# Shaping a nanobody against a LexA family protein

A protein surface that mixes aromatic and aliphatic side chains with charged ones poses an awkward problem: a binder has to cover the greasy parts without stranding polar groups away from water. Here that surface is a largely helical site on a LexA family protein from Bradyrhizobium, and the binder is a 113-residue nanobody. All structures and binding effects below are computed, not measured.

Target sequence: MSQKSGARFTEKQGHYLAFIYTYSHMFGRPPAEADMRRHFGVSPPSVHQMIVTLERNGLIRRRADTPRSIEILVRPENLPILSWLGIKPSKSL

Starting nanobody: DVQLVESGGGLVQPGGSLRLSCAASESIENVPFLAWYRQGPGEQRELVAVIAINGTTEYADSVKGRFTISRDNAKNMVYLLMSNLRPEDTAVYYCNRGFVEPWGQGTQVTVSS

Co-folded model of the target and the binder:
Amino acid sequence: MSQKSGARFTEKQGHYLAFIYTYSHMFGRPPAEADMRRHFGVSPPSVHQMIVTLERNGLIRRRADTPRSIEILVRPENLPILSWLGIKPSKSL
Amino acid sequence: DVQLVESGGGLVQPGGSLRLSCAASESIENVPFLAWYRQGPGEQRELVAVIAINGTTEYADSVKGRFTISRDNAKNMVYLLMSNLRPEDTAVYYCNRGFVEPWGQGTQVTVSS
């Protein structure tokens, strides 16, 4: 039953979501765009474009004028590389 | 960009120990977290251990108490000390800055009598 397109996001998008979850778990707050820029080694426009895409696709929610406001809207069990971390979904969204 | 090169794999008997090394091409001093992953034959890549810049660590349940991740910022090195190895630990082990492509070649660990 596994299909390549059944993941609801691309592999690269999944890597960003996994990073956001892991960072939030380890540090108790979401990453800023600057943290993602440094982490992935990509340009500021590239990080921003990815964040806009994730938001447009309903994978995250954020406040555009507020750093560190990203909330993951994907359940942790749908991030298979992270399922063993015991990351709990945010109850407050 | 930052290249990470894994080494230290090999053939080891059950119950044995092995230390994996990951050399970074640039400073890891400001990298938020670094991780070891593994992929067994026909399996998906799974996260094994994570170490954050503040020293916090997390481990997969299957390796907890047997594996220790550490980082040496001065040497730009990340290590995975594996103890009490089991046949199910057999895999290619990868070091990564948390889901950043491309992945390295990895280092093969084979636990077999």
């Amino acid at each position: 039953m596994s299909q390549k397109s059944g993941a609801r996001f691309t592999e690269k998008q999944g890597h960003y979501l996994a990073f956001i979850y892991t960072y939030s778990h380890m540090f108790g707050r979401p990453p800023a765009e600057a943290d993602m820029r440094r982490h992935f080694g990509v340009s500021p426009p590239s990080v921003h474009q990815m964040i806009v895409t994730l938001e447009r696709n309903g994978l995250i929610r954020r406040r555009a004028d507020t750093p560190r406001s990203i909330e993951i809207l994907v359940r942790p069990e749908n991030l298979p590389i992270l399922s063993w971390l015991g990351i709990k979904p945010s109850k407050s969204l | 960009d930052v290249q990470l090169v894994e080494s230290g794999g090999g053939l080891v008997q059950p119950g044995g120990s092995l230390r994996l090394s990951c050399a970074a091409s640039e400073s890891i001093e400001n990298v938020p977290f670094l991780a070891w992953y593994r992929q067994g034959p026909g399996e998906q890549r799974e996260l094994v251990a994570v170490i954050a810049i503040n020293g916090t660590t997390e481990y997969a349940d299957s390796v907890k108490g047997r594996f220790t991740i550490s980082r040496d910022n001065a040497k730009n090195m990340v290590y995975l000390l594996m103890s009490n190895l089991r046949p199910e630990d057999t895999a290619v082990y990868y070091c990564n800055r948390g889901f950043v492509e491309p992945w390295g070649q990895g280092t093969q660990v084979t636990v077999s009598s």

Numbering runs sequentially along each chain and follows no antibody scheme. Each candidate is built on, and compared with, the best design so far, called the working design.

## Pro32Tyr

The first candidate replaces Pro32 in CDR1, which has no assignable contacts because the starting nanobody lacks a reliable pose. Predicted affinity after Pro32Tyr stands above that of the start, and this becomes the working design.

The tyrosine lies against target Phe19, Tyr23, Phe27, Asp35, Arg38 and His39, hydrogen-bonding to Asp35 and, through a backbone interaction, to His39. A ring with a polar tip plausibly suits this border between aromatic and charged residues.

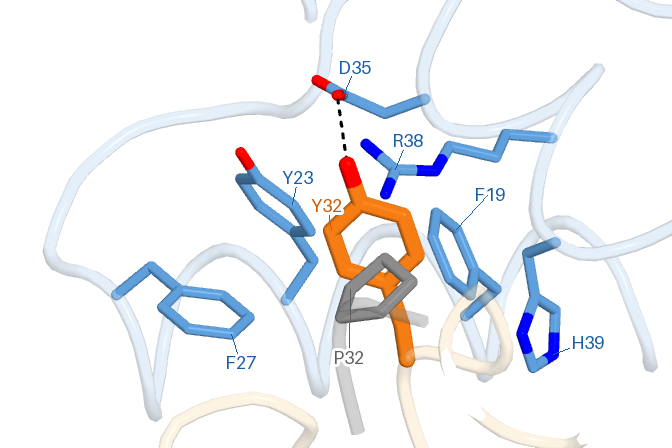
Pro32Tyr beside target Phe19, Tyr23, Phe27, Asp35, Arg38 and His39, with the old side chain gray, the new one orange and target residues blue. Here and below, any dashes link polar atoms that lie close in one sampled model; only those that persist from model to model count as bonds in the text.

## Thr56Ile + Gly98Phe

Thr56 in CDR2 rests on target Met26, and Gly98 in CDR3 makes a backbone hydrogen bond to target His39. The variant's affinity is estimated to be close to that of the working design, so neither change is kept.

Ile56 stays on Met26, while Phe98 reaches target Thr22 and Ile81. The hydrogen bond goes, however, and the nanobody's Phe33 and Phe99 give up some packing, so gains and losses may cancel.

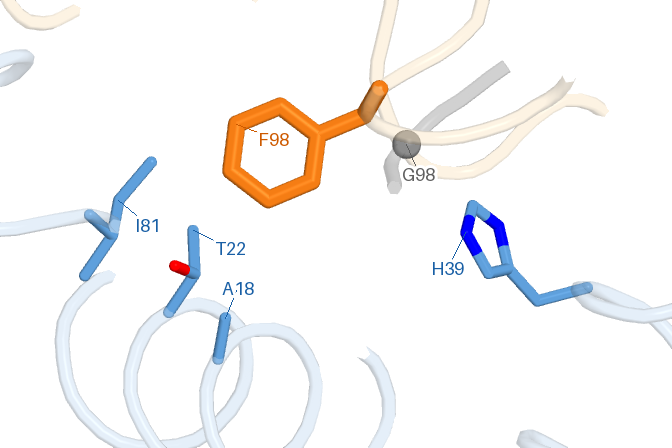
Gly98Phe with target Ala18, Thr22, His39 and Ile81.

## Phe33Arg + Asn54Ile

Phe33 in CDR1 sits among target Phe19, Thr22, Tyr23, Met26, Phe27 and His39; Asn54 in CDR2 leans on Phe27. Per the model, this pair probably impairs recognition severely.

No dependable pose remains. Burying arginine's charge in a mostly hydrophobic patch is a likely cost, although Ile54 could contribute.

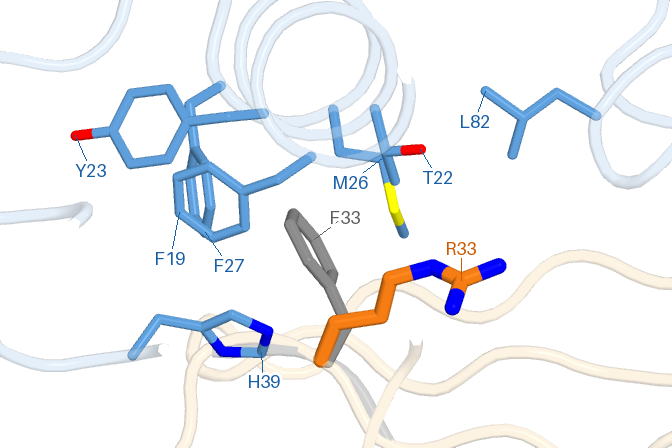
Phe33Arg overlaid on the earlier pose, with target Phe19, Thr22, Tyr23, Met26, Phe27 and His39.

## Asn30Ser + Tyr59Trp

Asn30 in CDR1 contacts target Arg38, whereas Tyr59 in CDR2 has no lasting partner. These changes seem to leave predicted affinity intact, and the working design stays.

Ser30 only grazes Arg38, Trp59 brushes target Trp84, and the nanobody's Tyr32 loses its backbone bond to His39. Both changed positions appear peripheral.

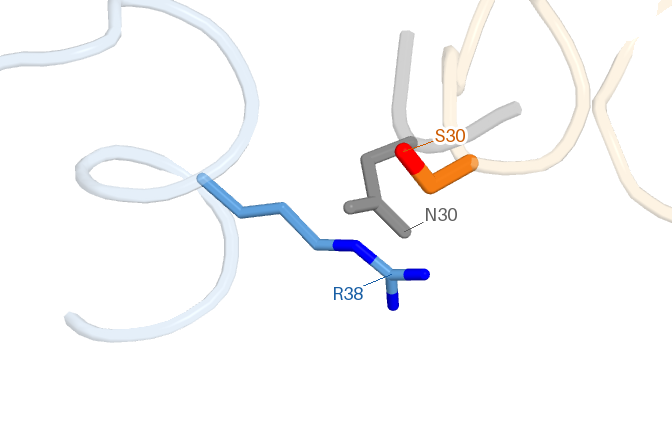
Asn30Ser with target Arg38.

## Phe33Leu + Val100Asp

Phe33 occupies the patch around target Phe19 and Tyr23, and Val100 in CDR3 packs against target Phe40. For this variant, modelled binding probably deteriorates.

The complex no longer settles into a clear arrangement. Aspartate is a poor partner for a phenyl ring, but its effect cannot be separated from that of the smaller residue at 33.

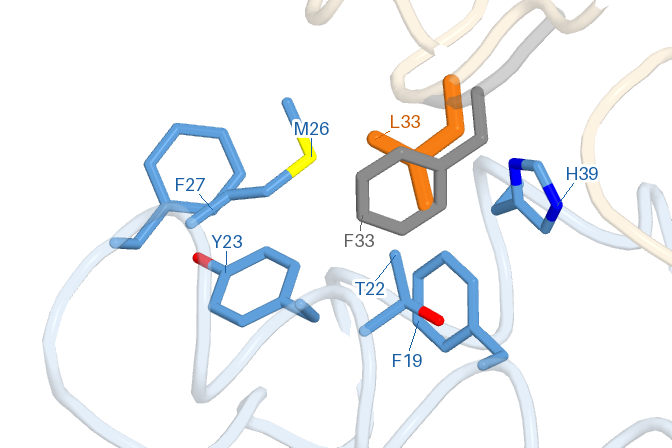
Phe33Leu with target Phe19, Thr22, Tyr23, Met26, Phe27 and His39.

## Asn30Ser + Tyr32Met

Asn30 touches target Arg38, and Tyr32 spans the target's aromatic residues and Asp35. With these two changes, predicted binding stays where it was, and neither is adopted.

Ser30 drifts out of contact. Met32 retains target Tyr23 and Phe27 but makes no hydrogen bonds, suggesting that nonpolar packing supplies much of what this position offers.

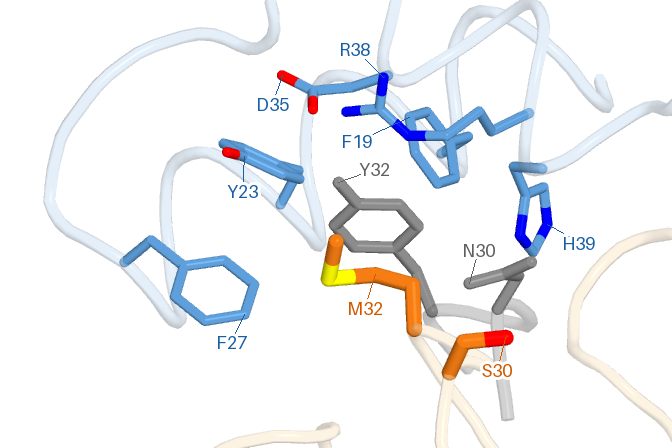
Tyr32Met and Asn30Ser with target Phe19, Tyr23, Phe27, Asp35, Arg38 and His39.

## Ile53Ser + Glu58Lys

In CDR2, Ile53 just reaches target Arg38, and Glu58 lies on target Trp84. Computed affinity after the pair stands above that of the working design, and both changes are carried forward.

Ser53 skims target Phe27 and Lys58 packs against Leu85, while a few contacts elsewhere disappear. Lysine's long aliphatic stem may suit this greasy edge, and serine removes a mostly unused hydrophobic group, but the contacts offer no clear explanation.

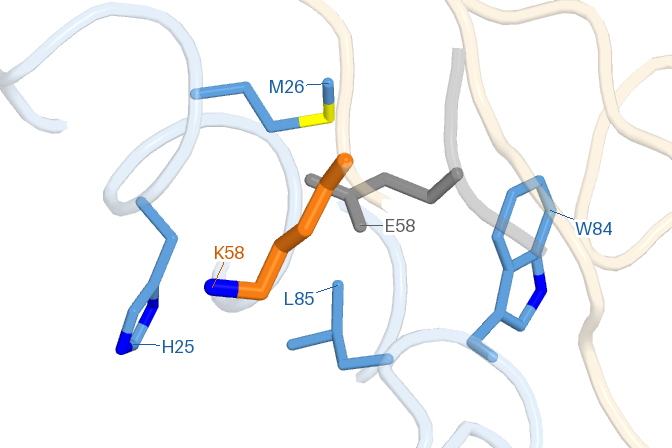
Glu58Lys with target His25, Met26, Trp84 and Leu85.

## Asn30Asp + Tyr32Asp

Asn30 now has no steady partner, while Tyr32 packs on the target's aromatic patch and hydrogen-bonds to its Asp35 and Arg38. This variant's affinity is estimated to be lower than that of the working design.

Asp30 gains a backbone hydrogen bond with Arg38, and Asp32 forms a salt bridge to it. Yet Asp32 also approaches Asp35 and abandons target Phe19 and His39. Repulsion and lost packing probably outweigh the new ion pair.

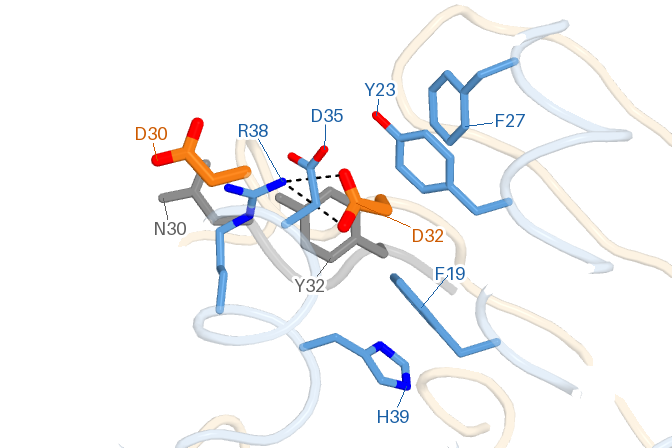
Tyr32Asp and Asn30Asp with target Phe19, Tyr23, Phe27, Asp35, Arg38 and His39.

## Lys58Ile + Arg97Lys

Lys58 contacts target Leu85, and Arg97 in CDR3 hydrogen-bonds to the backbone of target His39. Per the model, the pair probably leaves recognition intact, and it is not retained.

Ile58 shifts to target Met26, and Lys97 hardly reaches His39. Neither the charge at 58 nor that hydrogen bond looks indispensable, unless the changes offset each other.

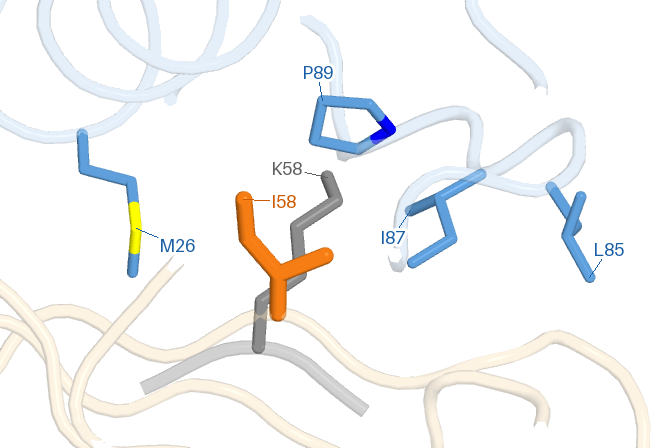
Lys58Ile with target Met26, Leu85, Ile87 and Pro89.

## Phe33Ala + Lys58Ile

Phe33 covers target Phe19, Thr22, Tyr23, Met26 and Phe27, with Lys58 on Leu85. Together, the changes seem to diminish predicted affinity sharply.

The pose becomes uncertain. Since Ile58 is tolerated in the previous candidate, suspicion falls on alanine, whose methyl group would leave the patch largely uncovered.

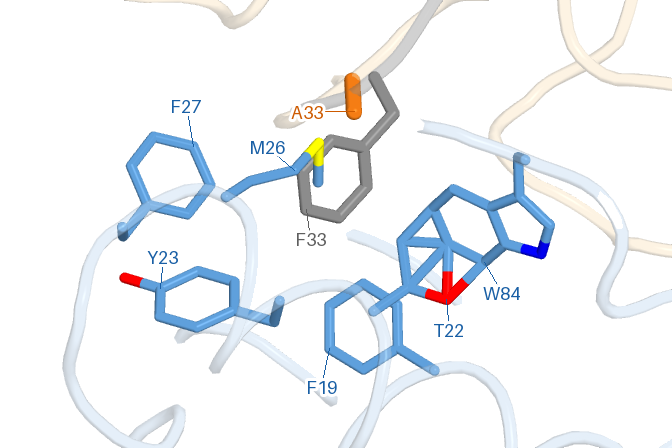
Phe33Ala with target Phe19, Thr22, Tyr23, Met26, Phe27 and Trp84.

## Asn30Val + Ala52Pro

Asn30 is free of steady contacts, while Ala52 in CDR2 nestles against target Met26 and Phe27. For this variant, modelled binding probably deteriorates a great deal.

No convincing complex emerges. Proline may distort CDR2 where it approaches the target closely, though valine's part is unresolved.

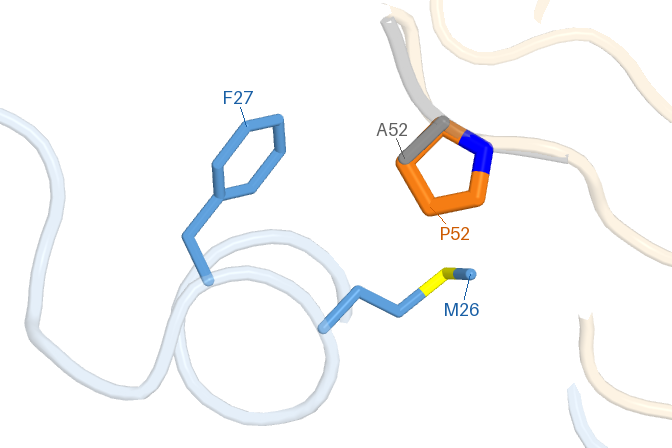
Ala52Pro overlaid on the earlier pose, with target Met26 and Phe27.

## Gly98Phe

Gly98, changed alone this time, offers just its backbone hydrogen bond to target His39. With phenylalanine here, predicted binding stays about where it was, so glycine remains.

The ring meets target Ala18, Phe19, Thr22 and Ile81, the hydrogen bond survives, and the pose shifts. There is evidently room for a ring, but the extra contacts bring no clear gain.

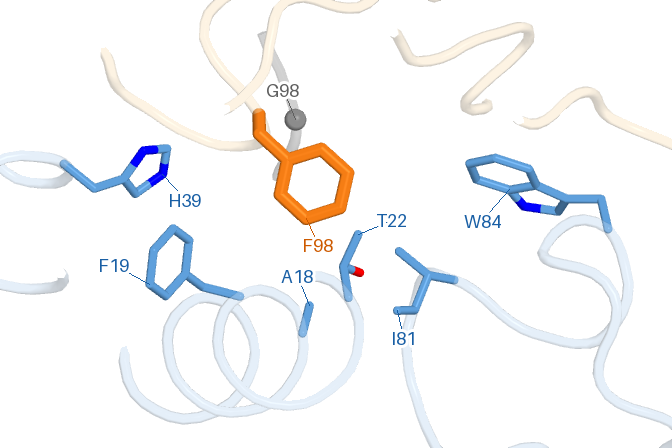
Gly98Phe with target Ala18, Phe19, Thr22, His39, Ile81 and Trp84.

## Phe33Leu + Asn54Phe

Phe33 and Asn54 both touch target Phe27, with Phe33 extending across to Phe19. Predicted affinity after these changes stands far below that of the working design.

The model cannot place this variant reliably. Both hydrophobic replacements of Asn54 have now accompanied a lost pose, but each comes with a change at 33, so the cause is ambiguous.

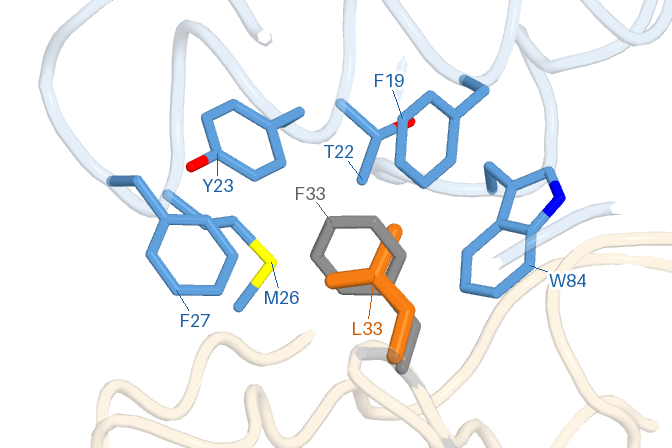
Phe33Leu overlaid on the earlier pose, with target Phe19, Thr22, Tyr23, Met26, Phe27 and Trp84.

## Tyr32Ser + Lys58Phe

Tyr32 links the target's aromatic patch to its Asp35 and Arg38, and Lys58 lies on target Leu85. The variant's affinity is estimated to be lower than that of the working design.

Ser32 keeps only target Tyr23 and Phe27, and Phe58 moves to Ile87. As with aspartate, a short polar residue at 32 may cover the patch poorly, although Phe58 could share responsibility.

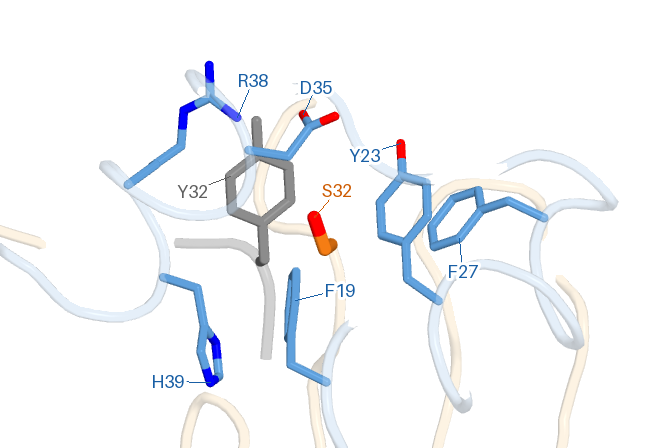
Tyr32Ser with target Phe19, Tyr23, Phe27, Asp35, Arg38 and His39.

## Thr56Arg + Gly98Phe

Thr56 packs against target Met26, and Gly98 has its backbone bond to target His39. Per the model, this pair probably enhances recognition, and both changes enter the working design.

Arg56 still rests on Met26 and also hydrogen-bonds to its backbone. In a shifted pose, Phe98 covers target Ala18, Thr22 and Ile81 and keeps the His39 bond. Because Gly98Phe alone is neutral on the same background, the gain appears to need arginine, possibly in cooperation with the ring.

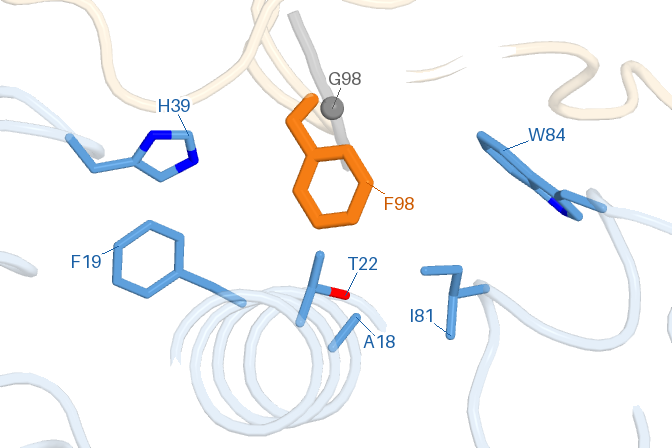
Gly98Phe with target Ala18, Phe19, Thr22, His39, Ile81 and Trp84.

## Asn54Asp + Phe99Tyr

Asn54 now hydrogen-bonds to the backbone of target Met26 and touches Phe27; Phe99 in CDR3 contacts target His15, Ala18 and Ile81. These modest chemical changes seem to diminish predicted affinity greatly.

Asp54 stays on Phe27 but loses the hydrogen bond, as expected when an amide donor becomes a carboxylate. Tyr99 trades Ile81 for target Leu85, the nanobody's framework Leu47 leaves Trp84 for Leu85 and Ile87, and its Lys58 loses Leu85. Either change could drive this rearrangement.

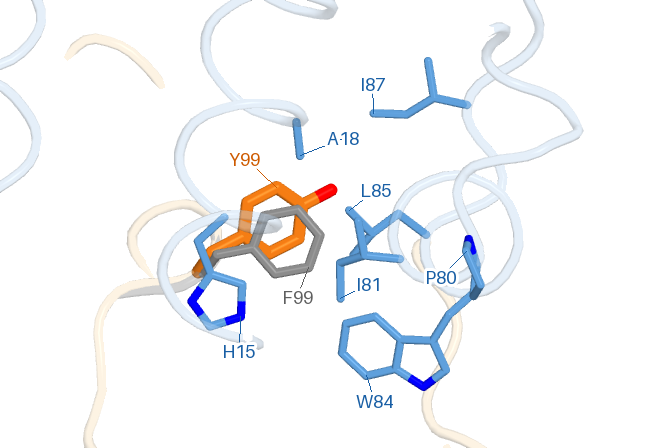
Phe99Tyr with target His15, Ala18, Ile81, Trp84, Leu85 and Ile87.

## Tyr32Pro + Phe33Leu

Tyr32 and Phe33 share target Phe19, Tyr23 and Phe27, and the tyrosine hydrogen-bonds to Asp35 and Arg38. For this variant, modelled binding probably improves, and it becomes the working design.

Pro32, the original residue, packs against target Phe19, Tyr23 and His39, and Leu33 against Phe19, Thr22, Tyr23 and Met26. The nanobody's Val100 gains target Phe40, while its Glu101 comes near target Glu11. Leu33 previously accompanied losses, but with different partner changes and with Tyr32 and Gly98 in place. Perhaps a compact CDR1 fits better once Phe98 shares the patch.

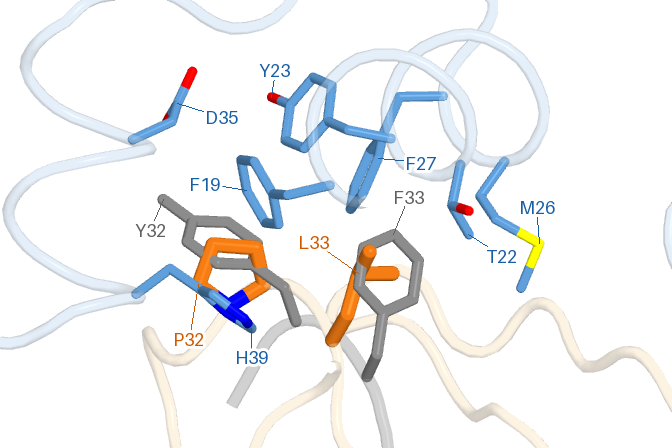
Tyr32Pro and Phe33Leu with target Phe19, Thr22, Tyr23, Met26, Phe27, Asp35 and His39.

## Pro32Ile + Ala52Arg

Pro32 sits on target Phe19, Tyr23 and His39, and Ala52 on Met26 and Phe27. With this pair, predicted binding gets much worse.

No trustworthy pose survives. Arginine may be too large for the space alanine occupies, and removing proline may also loosen CDR1.

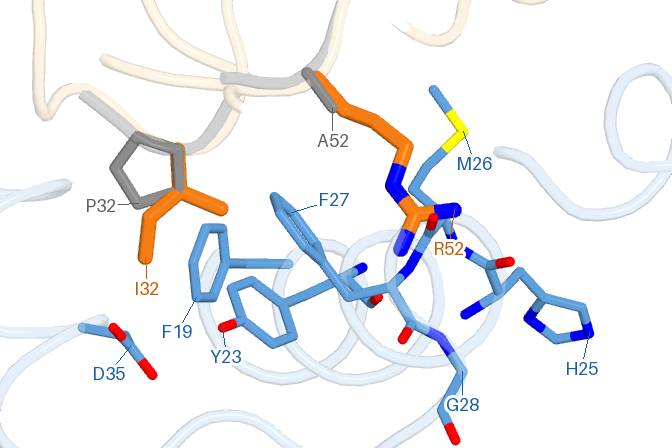
Pro32Ile and Ala52Arg overlaid on the earlier pose, with target Phe19, Tyr23, Met26, Phe27 and Asp35.

## Val31Gly + Ser53Asn

Val31 in CDR1 lightly touches target His39, as Ser53 does target Phe27. Predicted affinity after these changes stands below that of the working design.

Gly31 loses contact and Asn53 remains marginal, while the nanobody's Leu33 and Ala52 both let go of target Met26. The effect is probably indirect, through loop shape or flexibility.

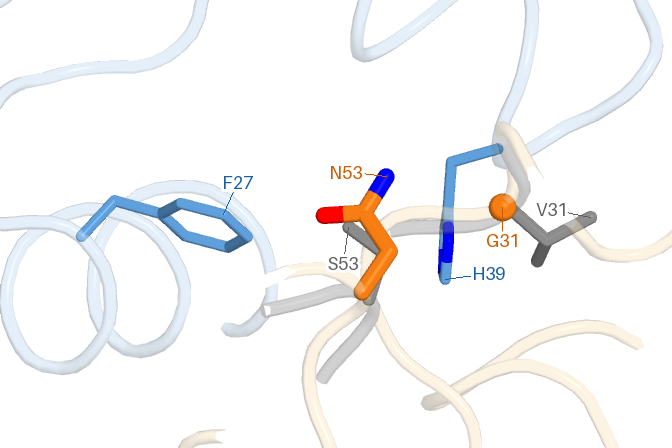
Ser53Asn and Val31Gly with target Phe27 and His39.

## The resulting design

The best design carries Phe33Leu + Ile53Ser + Thr56Arg + Glu58Lys + Gly98Phe, with position 32 back at proline. It is predicted to bind far better than the start, through a confidently modelled interface.

Final nanobody: DVQLVESGGGLVQPGGSLRLSCAASESIENVPLLAWYRQGPGEQRELVAVIASNGRTKYADSVKGRFTISRDNAKNMVYLLMSNLRPEDTAVYYCNRFFVEPWGQGTQVTVSS

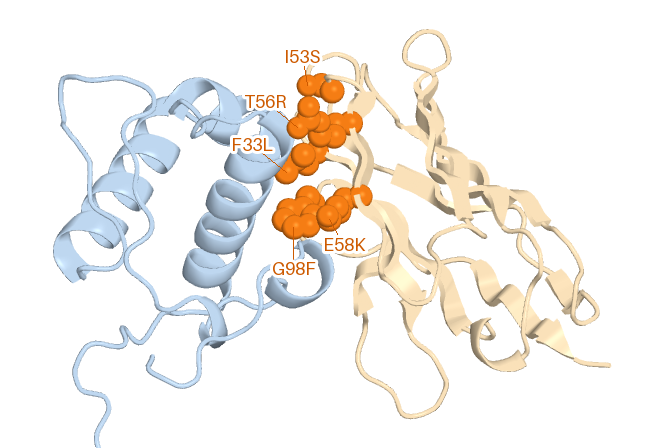
The final complex, with the target pale blue, the nanobody pale orange and the side chains that differ from the start as orange spheres.

## What this target wants

The predictions favor nonpolar coverage of the target's Phe19, Thr22, Tyr23, Met26 and Phe27. On the nanobody, that means a substantial hydrophobic residue at 33, a nonpolar or aromatic one at 32 and a small alanine at 52. The choices appear coupled: Tyr32 with Phe33 serves early, and Pro32 with Leu33 does better once Arg56 and Phe98 are present.

In CDR3, the favored design puts phenylalanines at 98 and 99 against target Ala18 and Ile81, with Val100 on Phe40. Nanobody Leu47 and Val50 cover target Trp84, and Lys58 reaches Met26 and Leu85. Hydrogen bonds complete the fit, from nanobody Asn54 to the backbone of target Met26 and from Arg97 and Phe98 to target His39. Arginine is favored at 56, although its own bond to Met26 does not persist in the final model.

The predictions argue against arginine or alanine at 33, short polar residues at 32, proline or arginine at 52, replacing Asn54, tyrosine at 99 and aspartate at 100. All of these cautions come from paired changes, so individual blame is uncertain. The like-charge approach of nanobody Glu101 to target Glu11 remains an untested possible weakness.